# Antibody mutations at a loop and helix site on 7,8-dihydroneopterin aldolase

A loop glutamate, faced by two antibody arginines, marks this site on 7,8-dihydroneopterin aldolase from Saprospiraceae. Beside the loop lie helices that mix isoleucines with charged residues. The binder is an antibody Fv.

Target sequence: MAKIKLDGMSFYAHHGYYTHERTRGNNYMVDVTVETNIDGAALDDDLHQTINYEIIYRICSDIMEEPCKLIETVAFRIAHEIKKTFPKLKNIVVVLHKIKPELGGPVQSAQIIYKLK

Starting Fv: VH: EVQLVESGGGLVQPGGSLRLSCAASGFDLDESGMVWVRQAPGKGLEWVAFIRTNSDLKYYADTMKGRFTISRDNSKNTLYLQMNSLRAEDTAVYYCTRRDPTNTIFDVWGQGTLVTVSS VL: DIQMTQSPSSLSASVGDRVTITCSASSSIVLVYWYQQKPGKSPKPWIYRTSILASGVPSRFSGSGSGTDFTLTISSLQPEDFATYYCQHSHNGSMTFGQGTKVEIK

Predicted complex (target, then binder):
Amino acid sequence: MAKIKLDGMSFYAHHGYYTHERTRGNNYMVDVTVETNIDGAALDDDLHQTINYEIIYRICSDIMEEPCKLIETVAFRIAHEIKKTFPKLKNIVVVLHKIKPELGGPVQSAQIIYKLK
Amino acid sequence: EVQLVESGGGLVQPGGSLRLSCAASGFDLDESGMVWVRQAPGKGLEWVAFIRTNSDLKYYADTMKGRFTISRDNSKNTLYLQMNSLRAEDTAVYYCTRRDPTNTIFDVWGQGTLVTVSS
Amino acid sequence: DIQMTQSPSSLSASVGDRVTITCSASSSIVLVYWYQQKPGKSPKPWIYRTSILASGVPSRFSGSGSGTDFTLTISSLQPEDFATYYCQHSHNGSMTFGQGTKVEIK
């Protein structure tokens, strides 16, 4: 089993509980970690036996483009859609970062971490 | 059960206007992406307009820009398509459809409403 | 803008035949979606994310492809498969359908 990560996927997206947040938009970043068996793909040098990062990115992009009231919903949807698309993946971890949130002082990010076994 | 029902189609003269409605039931309209797709008689599917979940983020096919407006009324759970400056080539069956916010397929379709633009 | 071109525009085949429908994009894309439409009916979701069958779609259907070329295949055509099939792509809120492929049973 190996861990595969897609780190630092940047999005401008329109999530937020309040309507003005969804109108204005914010910067976000997504990290995805999955565990999978890579032995077949490594032995045969075969893309069809390993994870297609492009599809994971597209899942994240599609879901990030759809405004949600709760970022927990976004992280949940990303994790579950990855699992549905690649059912053999295990221990899917999604970290969704809201960049420079307005909290009254300088903060680099606020994060939600969602884990799906 | 999830359902979409279009209404408001009919005969209209070129240059006229028409407002289509799409009543949603079994889900909250504002929590899904909503799409208008049309089909001219004997022709293929053509995308018209799209409004994203929980927002006023709207997109239009180039041939509809400036003439058509997609909107929704969450209190009535109803999607609208305002069509202005109608032309003969706008004659089609107009479908509303729900875009799943996760897998992005158009999973629920209405039965369609016919718009005929003719003298 | 990405254009989606389906081939053939129509075909006629016998029950049991293997049928392949092609969808070509004007430039490289990641995923396509497929819809089935029977005469006088609304379209139905058929295949999403290139290869995943929608609920209720028979296992004789499959989808594949990457880059600019995508296919829908029916391994053994059945009478109920008479329909028009559309491929679809989305990018930045814009959406494009192929022109459709009509499948007729001999």

All structures and binding outcomes here are computed predictions, and none is a measurement. Binder residues are labelled VH or VL and numbered sequentially along each chain; unlabelled residues belong to the target. Each design is built on and compared with the reference, the best design so far.

## The Glu66 loop and its surroundings

When VH Gly33 to Ser and VH Arg99 to Leu are applied to the starting Fv, contact with the target is expected to weaken. The serine adds a hydrogen bond to Glu66, but the leucine cannot keep the arginine's salt bridge to that residue, and VH Thr53 loses its hydrogen bonds to the loop. A neutral hydroxyl probably compensates poorly for these losses.

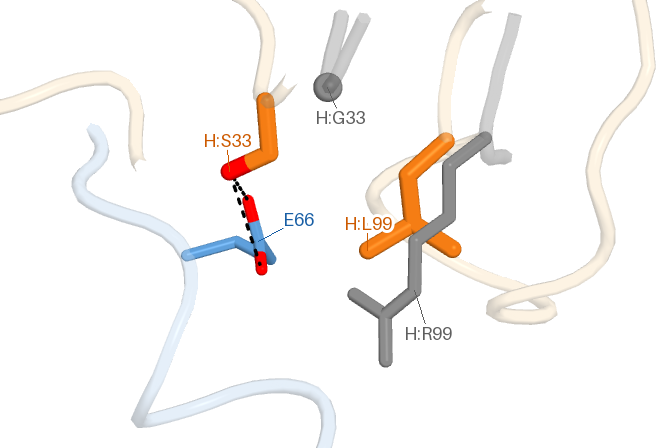
VH Arg99 to Leu and VH Gly33 to Ser at Glu66, with old side chains gray, new ones orange and target residues blue. Only one of the repeated predictions is pictured each time, with dashes for its possible hydrogen bonds; some don't hold up in repeat predictions, and the text doesn't count them.

With VH Asn54 to Gly and VH Asn103 to Ser, the binder is predicted to hold the target less firmly. VH Asn54 rests against Arg22 and Pro67 and hydrogen bonds to both, whereas glycine hardly reaches Arg22. VH position 103 only grazes Glu81 in either form, so the glycine is the likelier cause.

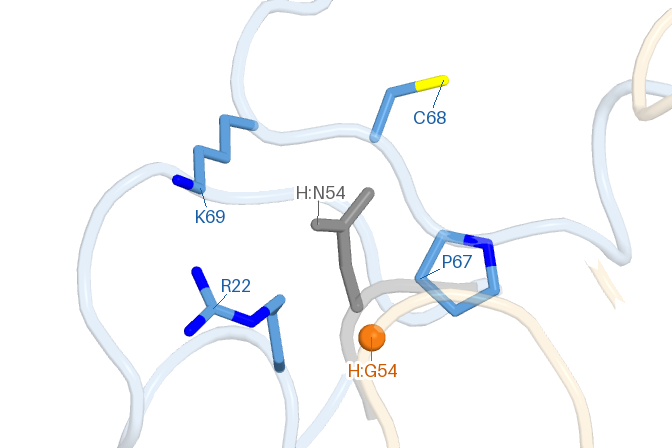
VH Asn54 to Gly beside Arg22, Pro67, Cys68 and Lys69.

Predicted binding after VH Asn54 to Leu, VH Asn103 to Ser and VH Thr104 to His remains comparable. Leucine gives up the asparagine's hydrogen bonds but extends its packing to Cys68 and Lys69, and histidine bonds to the Asp62 backbone. Gains and losses may cancel, and the reference stands.

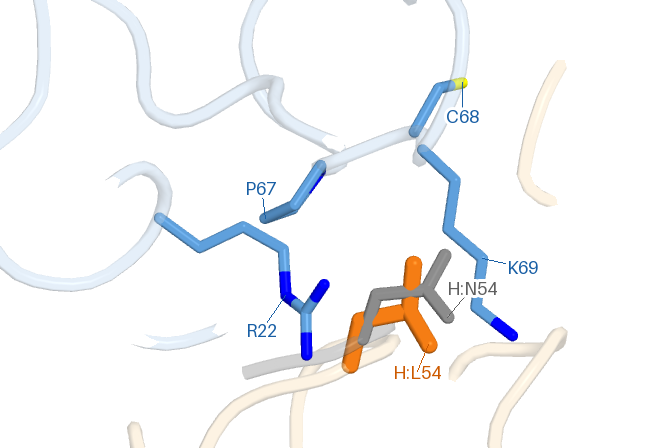
VH Asn54 to Leu beside Arg22, Pro67, Cys68 and Lys69.

Assuming the binder acquires VH Arg99 to Tyr, VH Thr104 to Lys and VL Leu31 to Phe, the modelled complex will be far less stable. The original residues contact Glu66, Asp62 and the Ile55 and Arg58 pair, respectively. The mutant cannot be placed reliably, so contacts offer no explanation, although removal of the Glu66 salt bridge is a suspect.

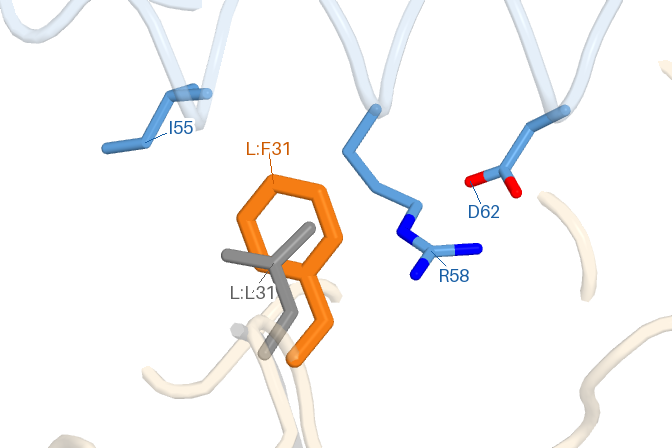
VL Leu31 to Phe near Ile55, Arg58 and Asp62.

After VH Thr53 to Val, VH Asn54 to Gln and VH Ser55 to His, the predicted affinity is lower. Hydrogen bonds to Arg22, Glu66 and Pro67 give way to simple packing, with valine against Pro67 and glutamine against His14 and Pro67. The histidine stays peripheral, and the lost polar contacts plausibly account for the decline.

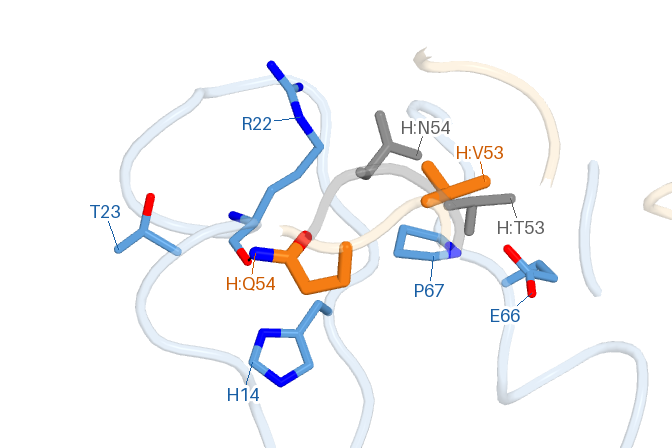
VH Asn54 to Gln and VH Thr53 to Val near His14, Arg22, Glu66 and Pro67, with the old binder superposed on the new pose.

## The helical face and the Pro67 patch

When VH Thr53 to Ala, VL Leu31 to Phe and VL Ser51 to Trp are applied, contact with the target is expected to strengthen. Phenylalanine keeps Ile55 and Arg58 and also reaches Ile59. Tryptophan lies against Thr85 and hydrogen bonds to its backbone, where serine has no lasting contact. Alanine retains the backbone bond to Glu66, although VH Asn54 loses its hydrogen bonds. The larger aromatic groups probably cover the helices better, but no single mutation can be credited. All three enter the reference.

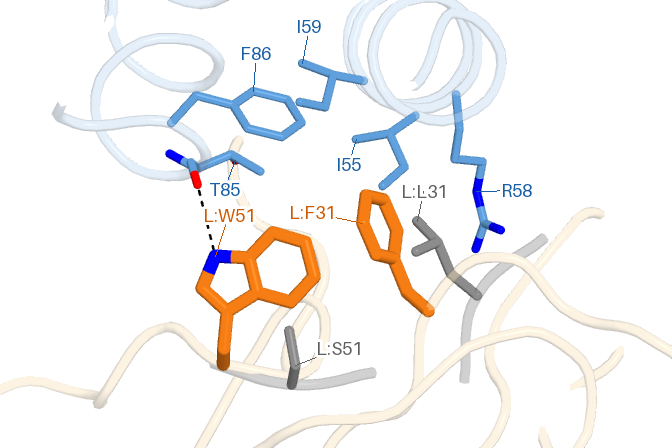
VL Leu31 to Phe and VL Ser51 to Trp with Ile55, Arg58, Ile59, Thr85 and Phe86.

With VH Ala53 to Val, VL Val30 to Ile and VL Arg49 to Trp, the binder is predicted to hold the target far less firmly. No dependable pose emerges, leaving the cause unresolved. In the reference, VL Arg49 forms salt bridges with Asp62 and Glu81, which an uncharged tryptophan could not reproduce.

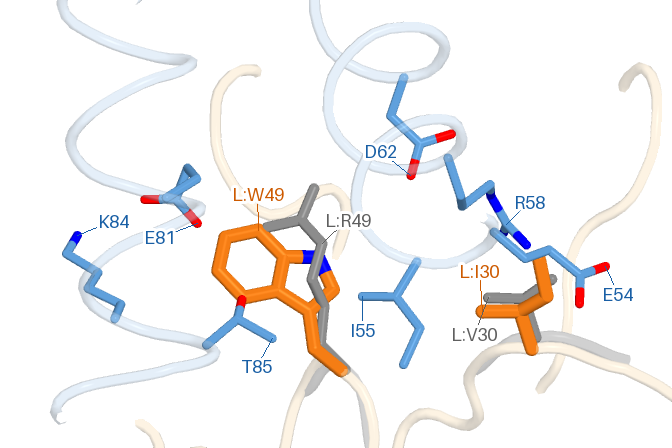
VL Arg49 to Trp and VL Val30 to Ile near Glu54, Ile55, Asp62 and Glu81, with the mutant superposed on the reference pose.

Predicted binding after VH Asn54 to Leu and VH Thr104 to Met improves. Leucine fits against Arg22, Pro67, Cys68 and Lys69 and restores a backbone hydrogen bond to Arg22. Methionine keeps the threonine's contact with Asp62 and reaches the nonpolar Ile63. Unlike in the earlier leucine design, the asparagine being replaced is already nearly disengaged, which may explain the different result, as may the methionine. Both mutations are carried forward.

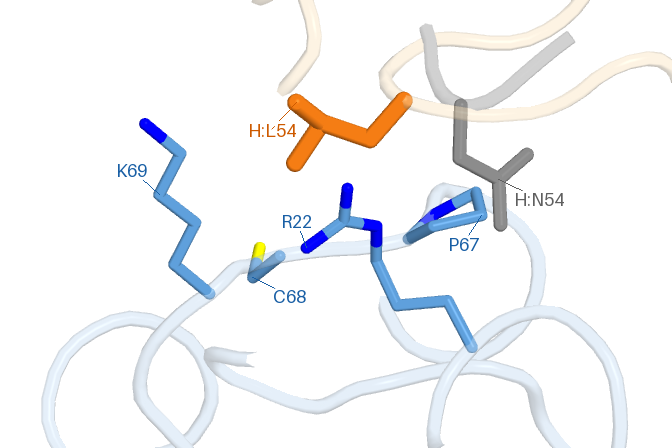
VH Asn54 to Leu at Arg22, Pro67, Cys68 and Lys69, with the old binder superposed on the new pose.

## Around Ile55 and Glu81

Assuming the binder acquires VH Arg99 to Tyr and VL Phe31 to Ile, the modelled complex will be far less stable. Tyrosine forfeits the Glu66 salt bridge, and isoleucine keeps Arg58 but leaves Ile55 and Ile59. A new hydrogen bond from VL Tyr48 to Lys84 apparently cannot offset losing both charge pairing and hydrophobic cover.

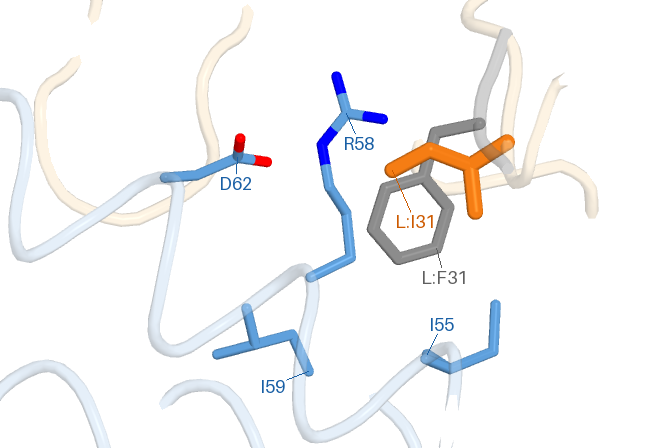
VL Phe31 to Ile near Ile55, Arg58, Ile59 and Asp62.

After VL Val30 to Thr, VL Tyr48 to Arg and VL Asn92 to Ala, the predicted affinity is about the same. Threonine loses touch with Glu54, and alanine stays at the margin near Glu65. The framework arginine gains a salt bridge to Glu81 but sits close to the like-charged Lys84, perhaps cancelling the benefit. The reference is unchanged.

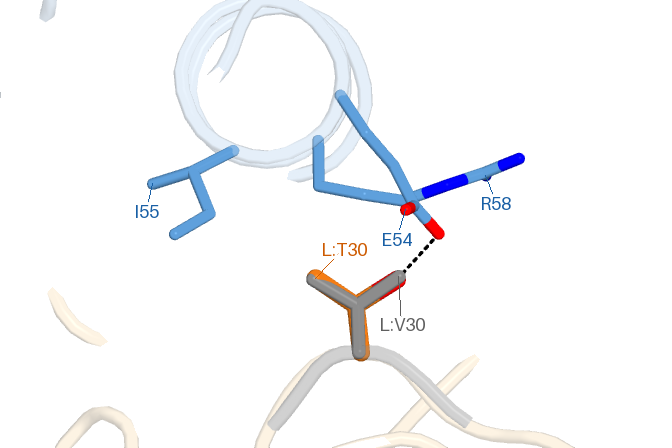
VL Val30 to Thr beside Glu54, Ile55 and Arg58.

When VH Thr102 to Glu and VL Arg49 to Leu are applied, contact with the target is expected to weaken sharply. Leucine removes the salt bridges to Asp62 and Glu81. The glutamate pairs with Lys84 but brings negative charge next to Glu81, so both mutations appear ill suited to this acidic surface.

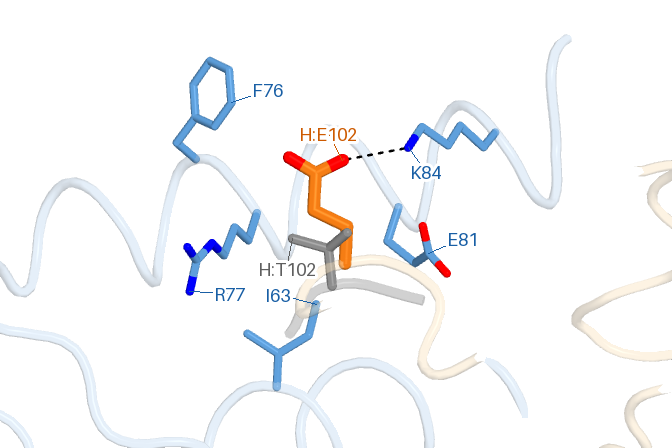
VH Thr102 to Glu among Ile63, Arg77, Glu81 and Lys84.

With VH Thr102 to Ser and VL Asn92 to Lys, the binder is predicted to hold the target more firmly. Serine keeps Glu81 but leaves Arg77, lysine only brushes Glu65 as the asparagine does, and VL Arg49 loses its bridge to Asp62. These contacts do not explain the gain. Both mutations join the reference.

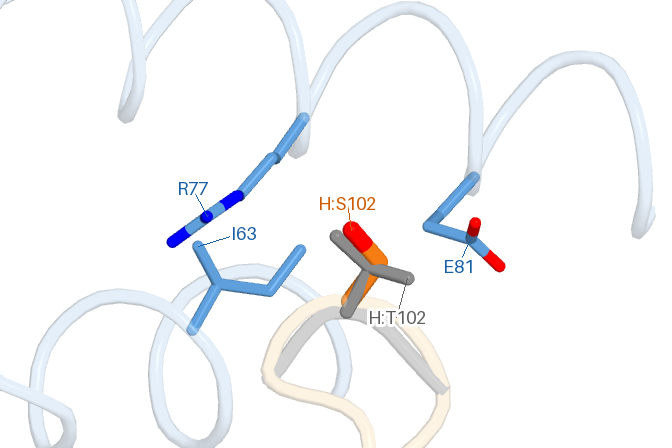
VH Thr102 to Ser near Ile63, Arg77 and Glu81.

## CDR-H2 and the VL loops

Predicted binding after VH Leu54 to Phe and VL Ile52 to Leu remains comparable. Phenylalanine reproduces the contacts with Arg22 and Pro67 through Lys69, and the new VL leucine still meets Thr85. Both positions seem to tolerate these hydrophobic exchanges, though neither is kept.

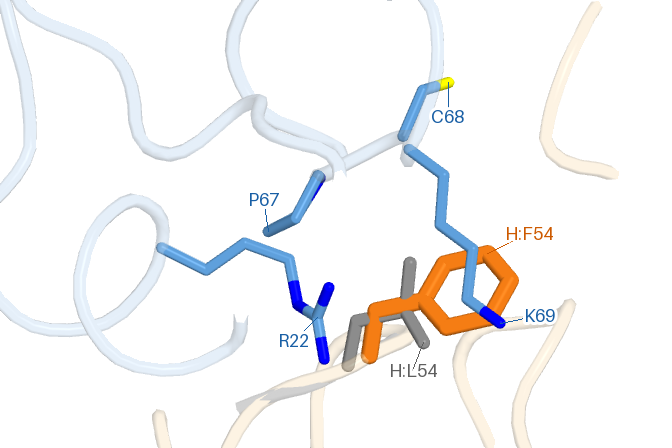
VH Leu54 to Phe beside Arg22, Pro67, Cys68 and Lys69.

Assuming the binder acquires VH Leu54 to Phe, VL Tyr48 to Ile and VL Arg49 to Val, the modelled complex will be less stable. Phenylalanine again preserves its position's contacts, pointing to the VL pair. Isoleucine drops the tyrosine's faint contacts, while valine loses Ile59 and the Glu81 salt bridge, probably the greater cost.

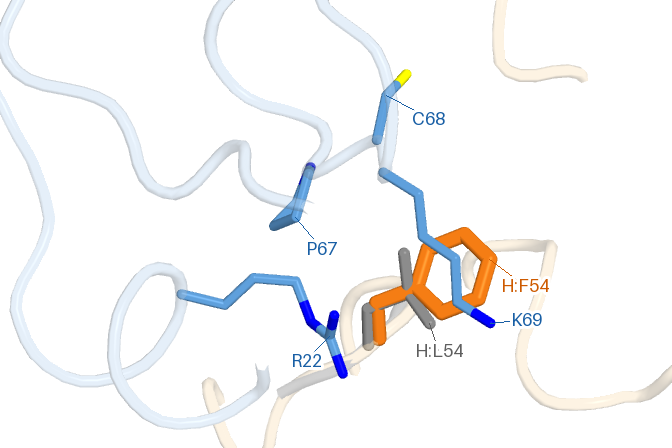
VH Leu54 to Phe in this design, with Arg22, Pro67, Cys68 and Lys69.

After VH Phe50 to His and VL Phe31 to Leu, the predicted affinity is about the same, and the reference stands. VH position 50 scarcely meets Glu66 either way, and leucine keeps Ile55 and Arg58 but not Ile59. VH Arg99 loses its salt bridge, while VL Trp51 gains possibly compensating contact with Phe86. Neither the VL Phe31 ring nor that bridge therefore seems indispensable.

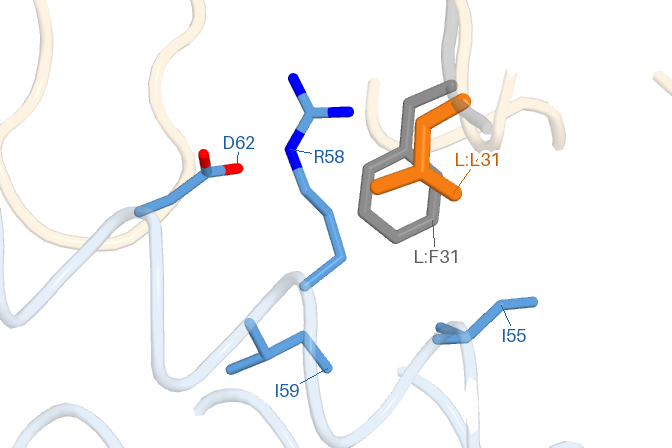
VL Phe31 to Leu near Ile55, Arg58, Ile59 and Asp62.

## The whole interface

The best design carries VH Ala53, VH Leu54, VH Ser102, VH Met104, VL Phe31, VL Trp51 and VL Lys92. It is predicted to bind far better than the starting Fv, with a confidently modelled interface.

Final Fv: VH: EVQLVESGGGLVQPGGSLRLSCAASGFDLDESGMVWVRQAPGKGLEWVAFIRALSDLKYYADTMKGRFTISRDNSKNTLYLQMNSLRAEDTAVYYCTRRDPSNMIFDVWGQGTLVTVSS VL: DIQMTQSPSSLSASVGDRVTITCSASSSIVFVYWYQQKPGKSPKPWIYRTWILASGVPSRFSGSGSGTDFTLTISSLQPEDFATYYCQHSHKGSMTFGQGTKVEIK

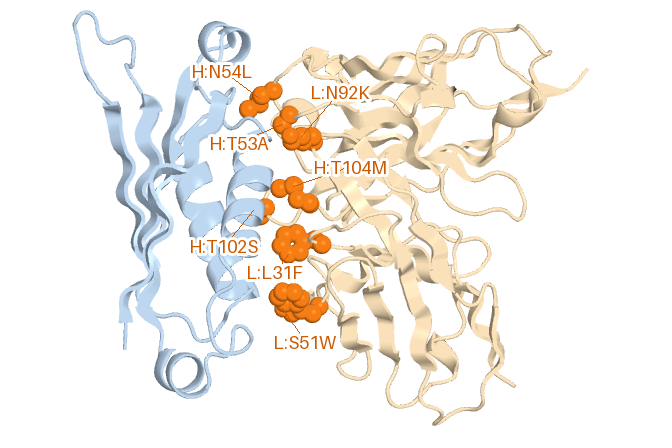
The final complex, with the target pale blue, the binder pale orange and side chains that differ from the start as orange spheres.

The predictions favor positive charge opposite the target's acids: VH Arg52 at Glu65 and Glu66, VH Arg99 at Glu66, and VL Arg49 at Glu81. Every design that replaces VH Arg99 or VL Arg49 fares worse, although always alongside other mutations.

Around these charges, they favor broad nonpolar packing. This means leucine or phenylalanine at VH 54 over Pro67, methionine at VH 104 toward Ile63, phenylalanine or leucine at VL 31 over Ile55, and tryptophan at VL 51 against Thr85. Small residues appear to suit VH 53 and VH 102. Choices to avoid, each seen only in combination, are glycine or glutamine at VH 54, valine at VH 53, isoleucine at VL 31, and an acidic side chain at VH 102 beside Glu81.